# Editing a minibinder against a limonene-1,2-epoxide hydrolase domain

A lone tyrosine, set in a loop just past a helix, stands out among the valines, leucines and alanines of this site. It belongs to our target, a limonene-1,2-epoxide hydrolase domain-containing protein from Actinomycetes. All structures and binding effects here come from prediction, so they are plausible estimates rather than measurements.

Target sequence: MSHITIVENFFKRWSVSYDELTASFTDTFTAETPWLAAPVVPETHGPAEAIALLEQFRAGYNLATIQVHIKRIGQTGDVVWTERVDDVKDADGNLVVSIPVAGVLTLNDDGKITSYRDYCDLQELQAKAAA

Starting minibinder, 84 residues: QNRKAVLAFVLILQVHRQKNAFLRAVARGEEPEAEGLSPLEAEMVFIERMRKKAREEVKDEEKRRALLEVLDVMERQNRERQAQ

Folding the sequences together gives this model.
């Protein structure tokens, strides 16, 4: 399976809910393997930190899912580049915020994600929070 | 409504970004208050600093309350991880 297909499938299963996030990772994920790194999204090391961040969203205000719309996707070496819009939704399916994101994922030879960086406009997010 | 949820979303991102920068500074030996502490223990130092800032410096009541709630959840998660 190509790295592009792996990343496309990952985003289809992406969820804010803890149970769905756990189902998206294999039992072979370890705390020593970097899963997520993003200059705008807080840098996390290992699945436990990523789950803790997502649990904050659930615990704070009932956010249930992130629906990812991939606009463009490409690959350079082991790196997959994405241009996306991430729709954050509550448990009733209402759109909370729509976030344009440029994201970069590096995969190893086994098709596991070793690093993940998301870039977005923090000033625009802060402006939406103030409106 | 959506404004409160977007505020919380932005605050969570900002607070966790600051926590990670703090923990990196601890790892570089740049935070004397956290010297010799594990990363989970050092995180509690960060949480208490941010609580003090929230109470003393954040004048907007809604933002202050939301920030304190983020920090309360972080502390709960930290305590659960320390117990493991």

Each trial edits the binder and is compared with the working design, the best version so far. The starting design has no reliable placement on the target.

## Trial 1: Asn2Glu/Arg24Ile

What comes of adding an acid near the N-terminus and replacing an arginine in helix 1 with a hydrophobic residue? Neither original residue has dependable contacts.

Result: Predicted affinity is lower, and the edits are dropped. The variant also lacks a reliable placement, so contacts cannot explain the difference.

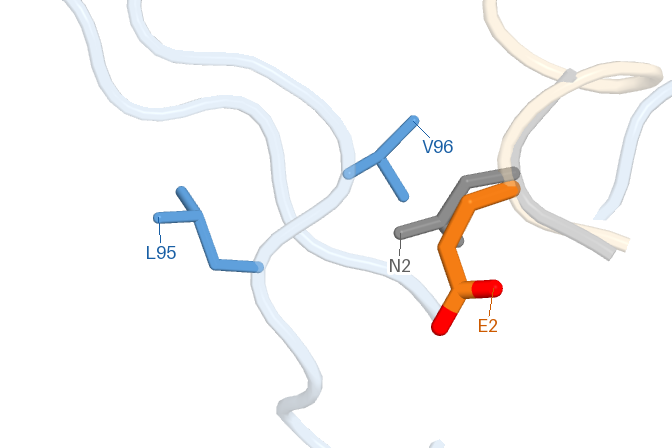
Asn2Glu near target Leu95 and Val96, with the old side chain gray, the new one orange and target residues blue. In every panel, a dashed line is a polar contact in that particular model; the text counts only contacts that most of the models share.

## Trial 2: Gln1Tyr/Phe9Met

How does the binder fare with a ring at its tip and a flexible methionine replacing a ring in helix 1? Neither old residue has an established partner.

Result: It is predicted to bind far more tightly and becomes the working design. Tyr1 rests against target Lys128 and hydrogen-bonds to its backbone. Met9 nestles among target Phe57, Tyr61, Val97, Ile99 and Leu125. Methionine may adapt to this hydrophobic patch better than rigid phenylalanine, though either edit could contribute.

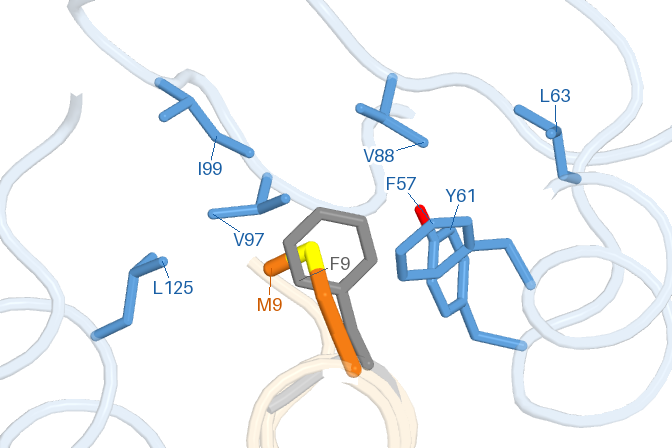
Phe9Met with target Phe57, Tyr61, Leu63, Val88, Val97, Ile99 and Leu125.

## Trial 3: Ile12Val/Ala25Gly

What does trimming two side chains do? Binder Ile12 lies against target Gln56 and Phe57, while Ala25 has no lasting target contact.

Result: Computed binding goes down, and neither edit is kept. Val12 retains the same partners and Gly25 stays out of contact, but Tyr1 loses its hydrogen bond to target Lys128. The shorter valine may fill its space less well.

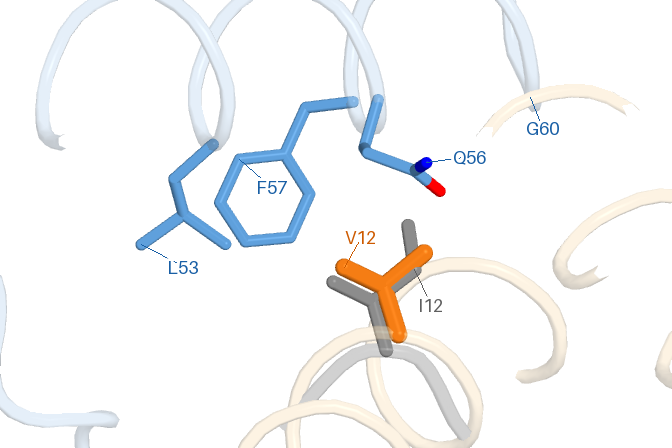
Ile12Val with target Leu53, Gln56, Phe57 and Gly60.

## Trial 4: Ile12Val/Lys63Glu

What if that valine comes with a charge reversal in helix 3? Binder Ile12 touches target Gln56 and Phe57, and Lys63 sits outside the interface.

Result: The variant is predicted to bind more weakly and is set aside. Val12 again keeps its partners, and Glu63 finds none. Binder His16 gains contact with target Gln56, while Asn2 leaves target Val96. The shared edit casts suspicion on valine, although it is never tested alone.

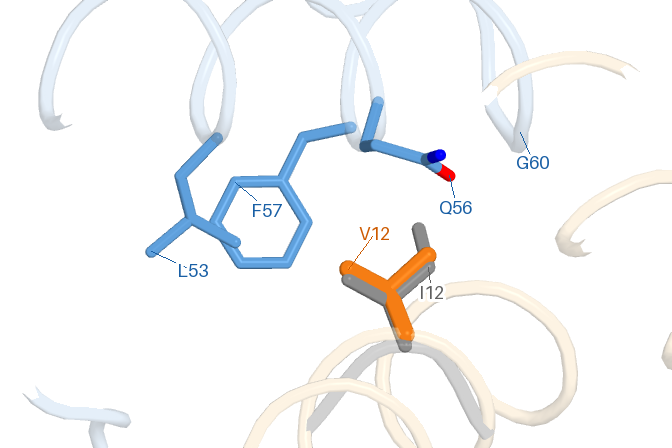
Ile12Val beside target Leu53, Gln56, Phe57 and Gly60.

## Trial 5: His16Asn/Leu23Lys

How do a smaller polar residue and an added lysine affect helix 1? Binder His16 leans on target Pro42 and Leu53, while Leu23 has no regular partner.

Result: Predicted affinity is much higher, and both edits enter the working design. Asn16 keeps target Pro42 and hydrogen-bonds to target Gln56, as binder Gln77 now does too. Lys23 makes no lasting contact. Amides both donate and accept hydrogen bonds, so this small network plausibly helps.

Binder Tyr1 also gains target Val97 but loses its hydrogen bond to Lys128. Binder Asn2 and Val6 give up their packing against target Val96 and Leu125, respectively.

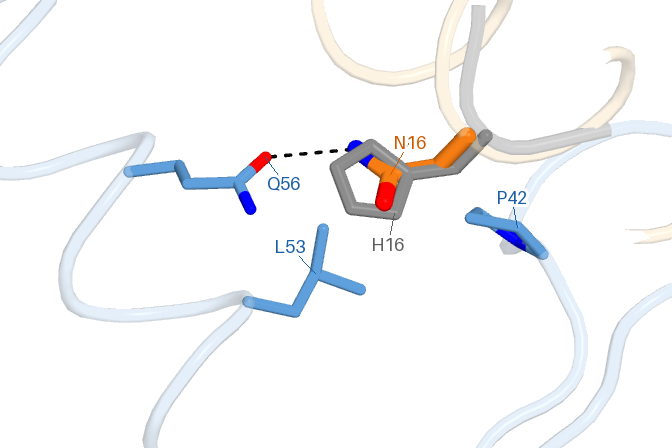
His16Asn with target Pro42, Leu53 and Gln56.

## Trial 6: Met9Arg/Met74Ile

What follows when methionines give way to a charged residue and a branched one? Binder Met9 sits against target Tyr61 and Val97, and Met74 only grazes target Gln56.

Result: Computed binding falls sharply, leaving no reliable placement, and the edits are discarded. Burying arginine's charge in a hydrophobic patch is the likelier cause, though Ile74 is not cleared.

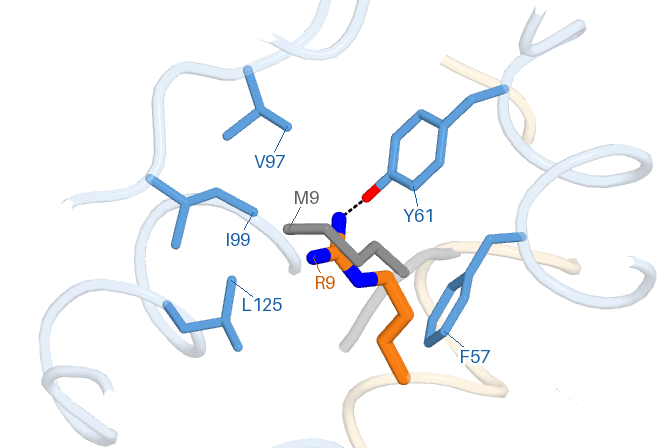
Met9Arg with target Phe57, Tyr61, Val97, Ile99 and Leu125.

## Trial 7: Ala5Gln/Leu7Asn

What do amides do early in helix 1? Binder Ala5 touches target Tyr61 and Val96, and Leu7 touches target Ala129.

Result: This version is predicted to bind far more weakly and is not kept. It has no dependable position on the target. Glutamine may crowd alanine's space, while asparagine replaces a hydrophobic contact with a polar group that favors helices less.

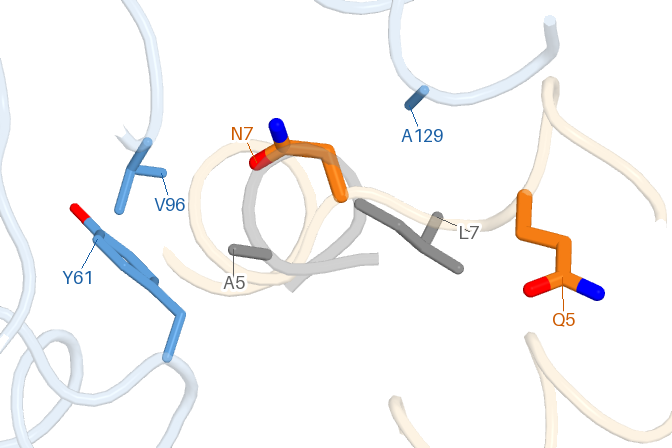
Ala5Gln and Leu7Asn, overlaid on the earlier design's pose, with target Tyr61, Val96 and Ala129.

## Trial 8: Gln18Leu/Ala25Gly

Do edits outside the interface matter? Neither binder Gln18 nor Ala25 consistently touches the target.

Result: Computed binding goes up, and the working design takes both edits. The new residues also stay clear of the target, but binder Val6 regains target Leu125. A subtle repositioning of helix 1 is possible, though the contacts do not show how these edits act.

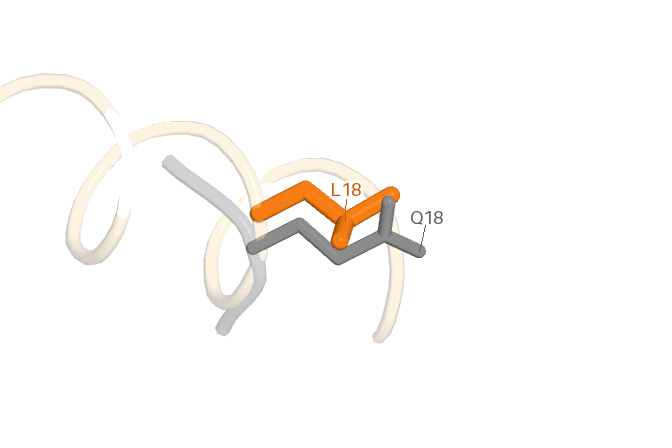
Gln18Leu, with no target residue close enough to be drawn.

## Trial 9: Val6Leu/Gln77Arg

How do longer side chains fare on two different helices? Binder Val6 meets target Val97, Leu125 and Ala129. Binder Gln77 hydrogen-bonds to target Gln56 and the backbone of Ala52.

Result: Predicted affinity is lower, so the working design stands. Leu6 swaps target Leu125 for Lys128, and Arg77 lies against target Glu55 without glutamine's hydrogen bonds. Binder Met9 gains target Phe57, but binder Ala8 and Val73 lose target Gly60 and Gln56, respectively. The extra length may unsettle both helices.

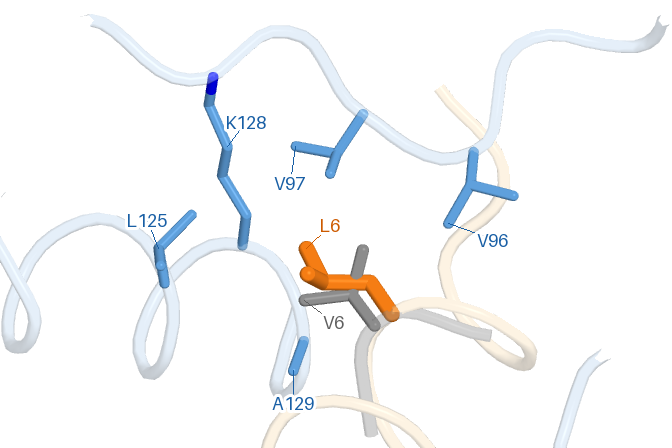
Val6Leu with target Val96, Val97, Leu125, Lys128 and Ala129.

## Trial 10: Gln14Glu/Asn16His

What happens when histidine returns alongside a new acid? Binder Gln14 brushes target Gln126, while Asn16 touches target Pro42 and hydrogen-bonds to Gln56.

Result: Predicted affinity is far lower, and both edits are dropped. Glu14 has no lasting contact. His16 keeps asparagine's interactions and adds target Leu53, binder Met9 gains target Phe57, and binder Lys23 forms a salt bridge with target Glu49.

However, binder Gln77 loses its hydrogen bond to target Gln56, and binder Ala5 and Ala8 leave target Val96 and Gly60, respectively. The ring may disturb the fit around it.

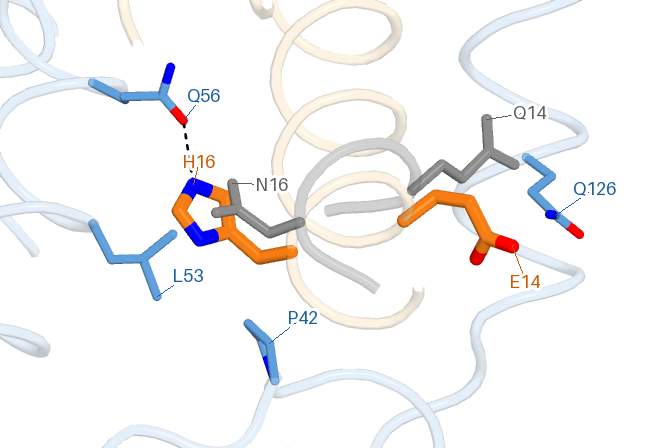
Asn16His and Gln14Glu with target Pro42, Leu53, Gln56 and Gln126.

## Trial 11: Val6Ile/Gln77Asp

What about a slightly larger branch and a short acid? Binder Val6 contacts target Val97, Leu125 and Ala129, and Gln77 hydrogen-bonds to target Ala52 and Gln56.

Result: Computed binding drops steeply, and the variant is set aside. Like leucine, Ile6 trades target Leu125 for Lys128. Asp77 falls out of contact, perhaps because it is shorter, cannot donate hydrogen bonds when charged and lies near target Glu55.

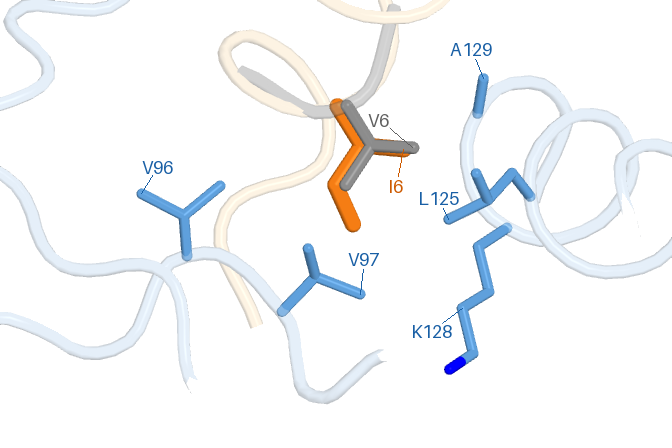
Val6Ile with target Val96, Val97, Leu125, Lys128 and Ala129.

## Trial 12: Asn2Ile/Arg17Tyr

How does the interface respond to more hydrophobic surface? Binder Asn2 shares a backbone-to-backbone hydrogen bond with target Val96, and Arg17 rests on target Val40.

Result: The binder is predicted to bind much more weakly, so neither edit stays. Ile2 touches target Val96 without that hydrogen bond, and Tyr17 covers target Val40 and Pro42. Binder Tyr1 leaves target Val97 and Lys128 to pack against and hydrogen-bond with Asp90, while binder Val6 also loses target Val97. This rearranged N-terminus may cost more than the added packing repays.

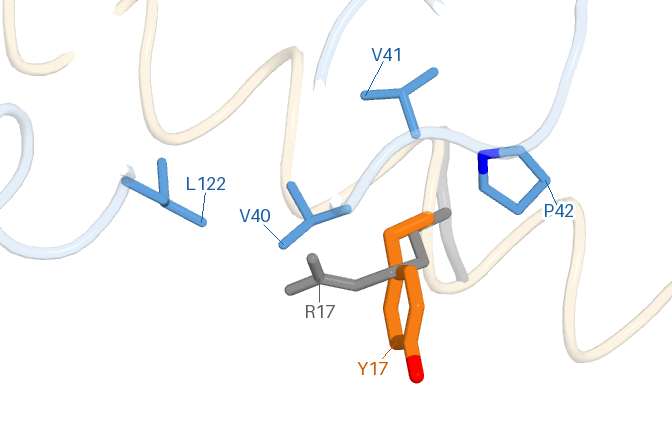
Arg17Tyr with target Val40, Val41, Pro42 and Leu122.

## Trial 13: Leu13Phe/Gln14Pro

What do an aromatic ring and a proline do midway along helix 1? Binder Leu13 fits against target Val41 and Phe57, and Gln14 skims target Gln126.

Result: Computed binding goes down sharply, with no trustworthy placement, and the edits are discarded. Proline lacks the backbone NH that a helix needs, making it the main suspect, though phenylalanine may also crowd the site.

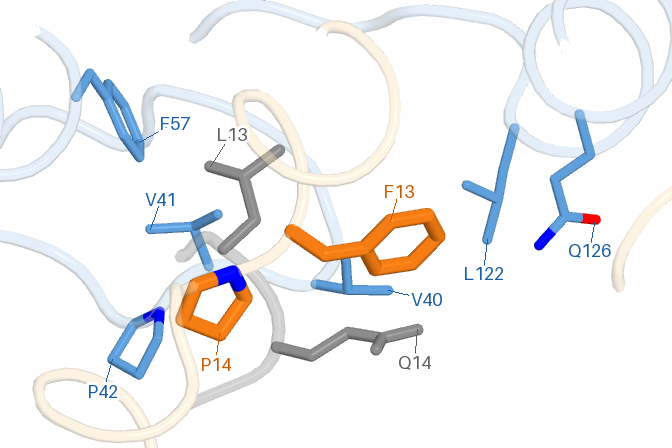
Leu13Phe and Gln14Pro with target Val40, Val41, Pro42, Phe57, Leu122 and Gln126.

## Trial 14: Asn16Tyr/Gln77Ile

Can packing stand in for the amides around target Gln56? Binder Asn16 and Gln77 both hydrogen-bond to it, and they also engage target Pro42 and Ala52, respectively.

Result: Predicted affinity is lower, and the amides stay. Tyr16 preserves asparagine's interactions and adds packing with target Leu53 and Gln56. Ile77 touches target Ala52, Glu55 and Gln56 but cannot hydrogen-bond through its side chain. Although binder Val70's backbone now bonds to target Gln56, the original polar arrangement seems to suit this spot better.

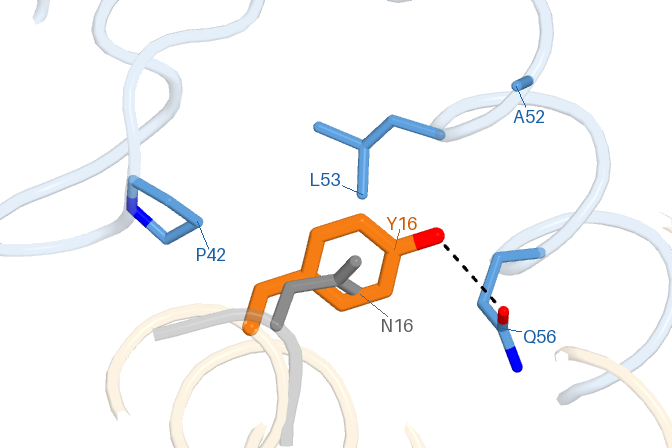
Asn16Tyr with target Pro42, Ala52, Leu53 and Gln56.

## Trial 15: Ala5Phe/Ile12Asn

What if one contact grows aromatic while another turns polar? Binder Ala5 meets target Tyr61 and Val96, and Ile12 meets target Gln56 and Phe57.

Result: The variant is predicted to bind far more weakly, loses its reliable placement and is dropped. Phenylalanine, like glutamine, may be too large for position 5, and asparagine probably covers target Phe57 poorly.

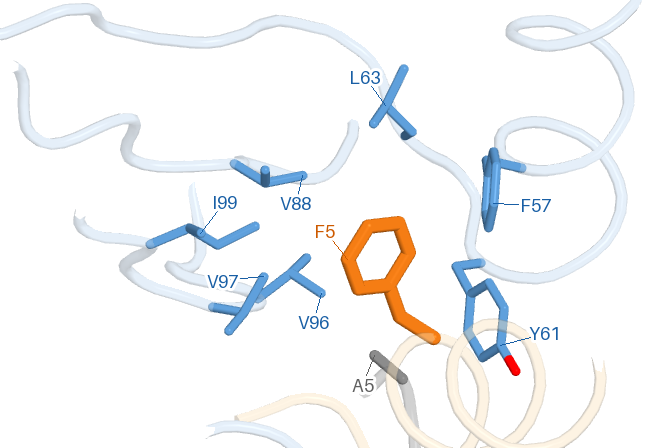
Ala5Phe with target Phe57, Tyr61, Leu63, Val88, Val96, Val97 and Ile99.

## Trial 16: Leu13Met/Arg17His

How do methionine and histidine fare beside the target's valine-proline loop? Binder Leu13 touches target Val41 and Phe57, and Arg17 touches target Val40.

Result: Predicted affinity is essentially unchanged, and the working design is retained. Met13 keeps target Phe57 and exchanges Val41 for Pro42, while His17 only brushes target Val40 and Pro42. Methionine's similar size and hydrophobicity probably let it substitute for leucine.

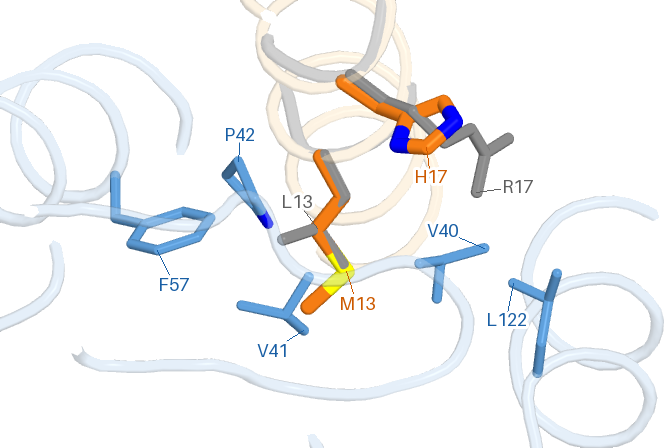
Leu13Met and Arg17His with target Val40, Val41, Pro42, Phe57 and Leu122.

## Trial 17: Tyr1Gln/Asn16His

What does restoring two starting residues do? Binder Tyr1 lies against target Val97 and Lys128, while Asn16 touches target Pro42 and hydrogen-bonds to Gln56.

Result: Computed binding falls a long way, and neither reversal is kept. Gln1 has no lasting partner. His16 again keeps asparagine's interactions and adds target Leu53, and binder Gln77 again loses its bond to target Gln56, which now bonds to binder Val70's backbone.

Binder Asn2 shifts its hydrogen bond from target Val96 to the Leu95 backbone while packing against Val96, and binder Val6 loses target Leu125. Both the missing tyrosine and the bulkier histidine could contribute.

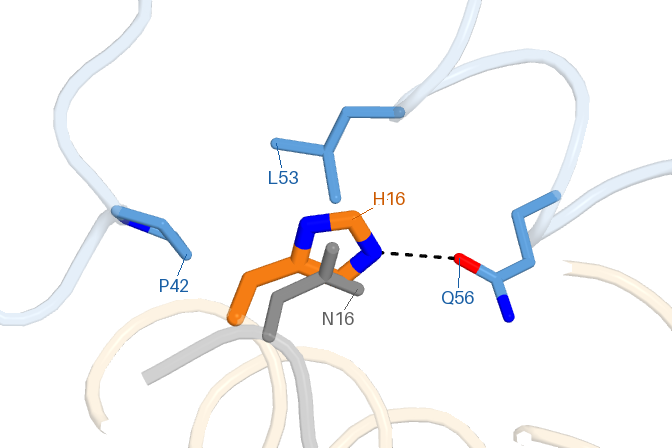
Asn16His with target Pro42, Leu53 and Gln56.

## The best design

The best design comes from trial 8 and carries Gln1Tyr/Phe9Met/His16Asn/Gln18Leu/Leu23Lys/Ala25Gly. It is predicted to bind far more tightly than the start, with a confidently modelled interface.

Final sequence: YNRKAVLAMVLILQVNRLKNAFKRGVARGEEPEAEGLSPLEAEMVFIERMRKKAREEVKDEEKRRALLEVLDVMERQNRERQAQ

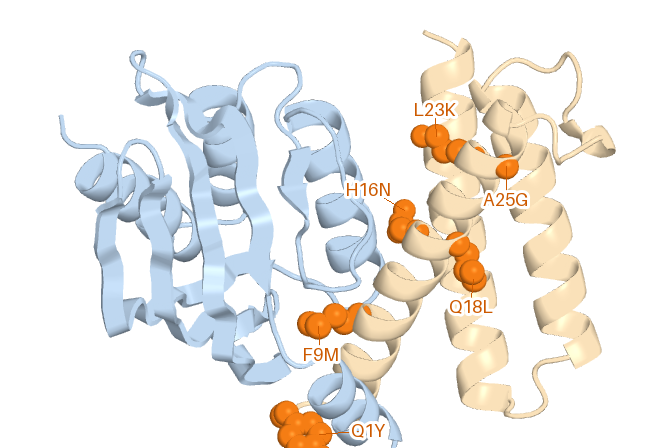
The whole final complex, with the target pale blue, the binder pale orange and side chains that differ from the start as orange spheres.

## What this target wants

Because edits came in pairs, these preferences are inferences. The predictions favor a hydrophobic face on binder helix 1, with flexible Met9 against target Tyr61, Val88, Val97 and Ile99. Around it, they favor small Ala5, compact Val6, Ile12 and either leucine or methionine at position 13. Binder Leu7, Ala8 and Val10 extend this face.

At the tip, the models favor binder Tyr1 against target Val97 and Lys128. Binder Asn2 bonds to the backbone of target Val96, and binder Arg3 to that of target Ala129. Around target Gln56, they favor neutral amides at binder positions 16 and 77, with binder Val73 packing alongside.

The predictions argue against charge at binder position 9, extra bulk at 5 and 6, smaller or polar residues at 12, rings at 16, proline within helix 1 and giving up Gln77's hydrogen bonds. Several variants gain contacts while predicted affinity falls, so a closely fitting side chain appears to matter more here than a large one.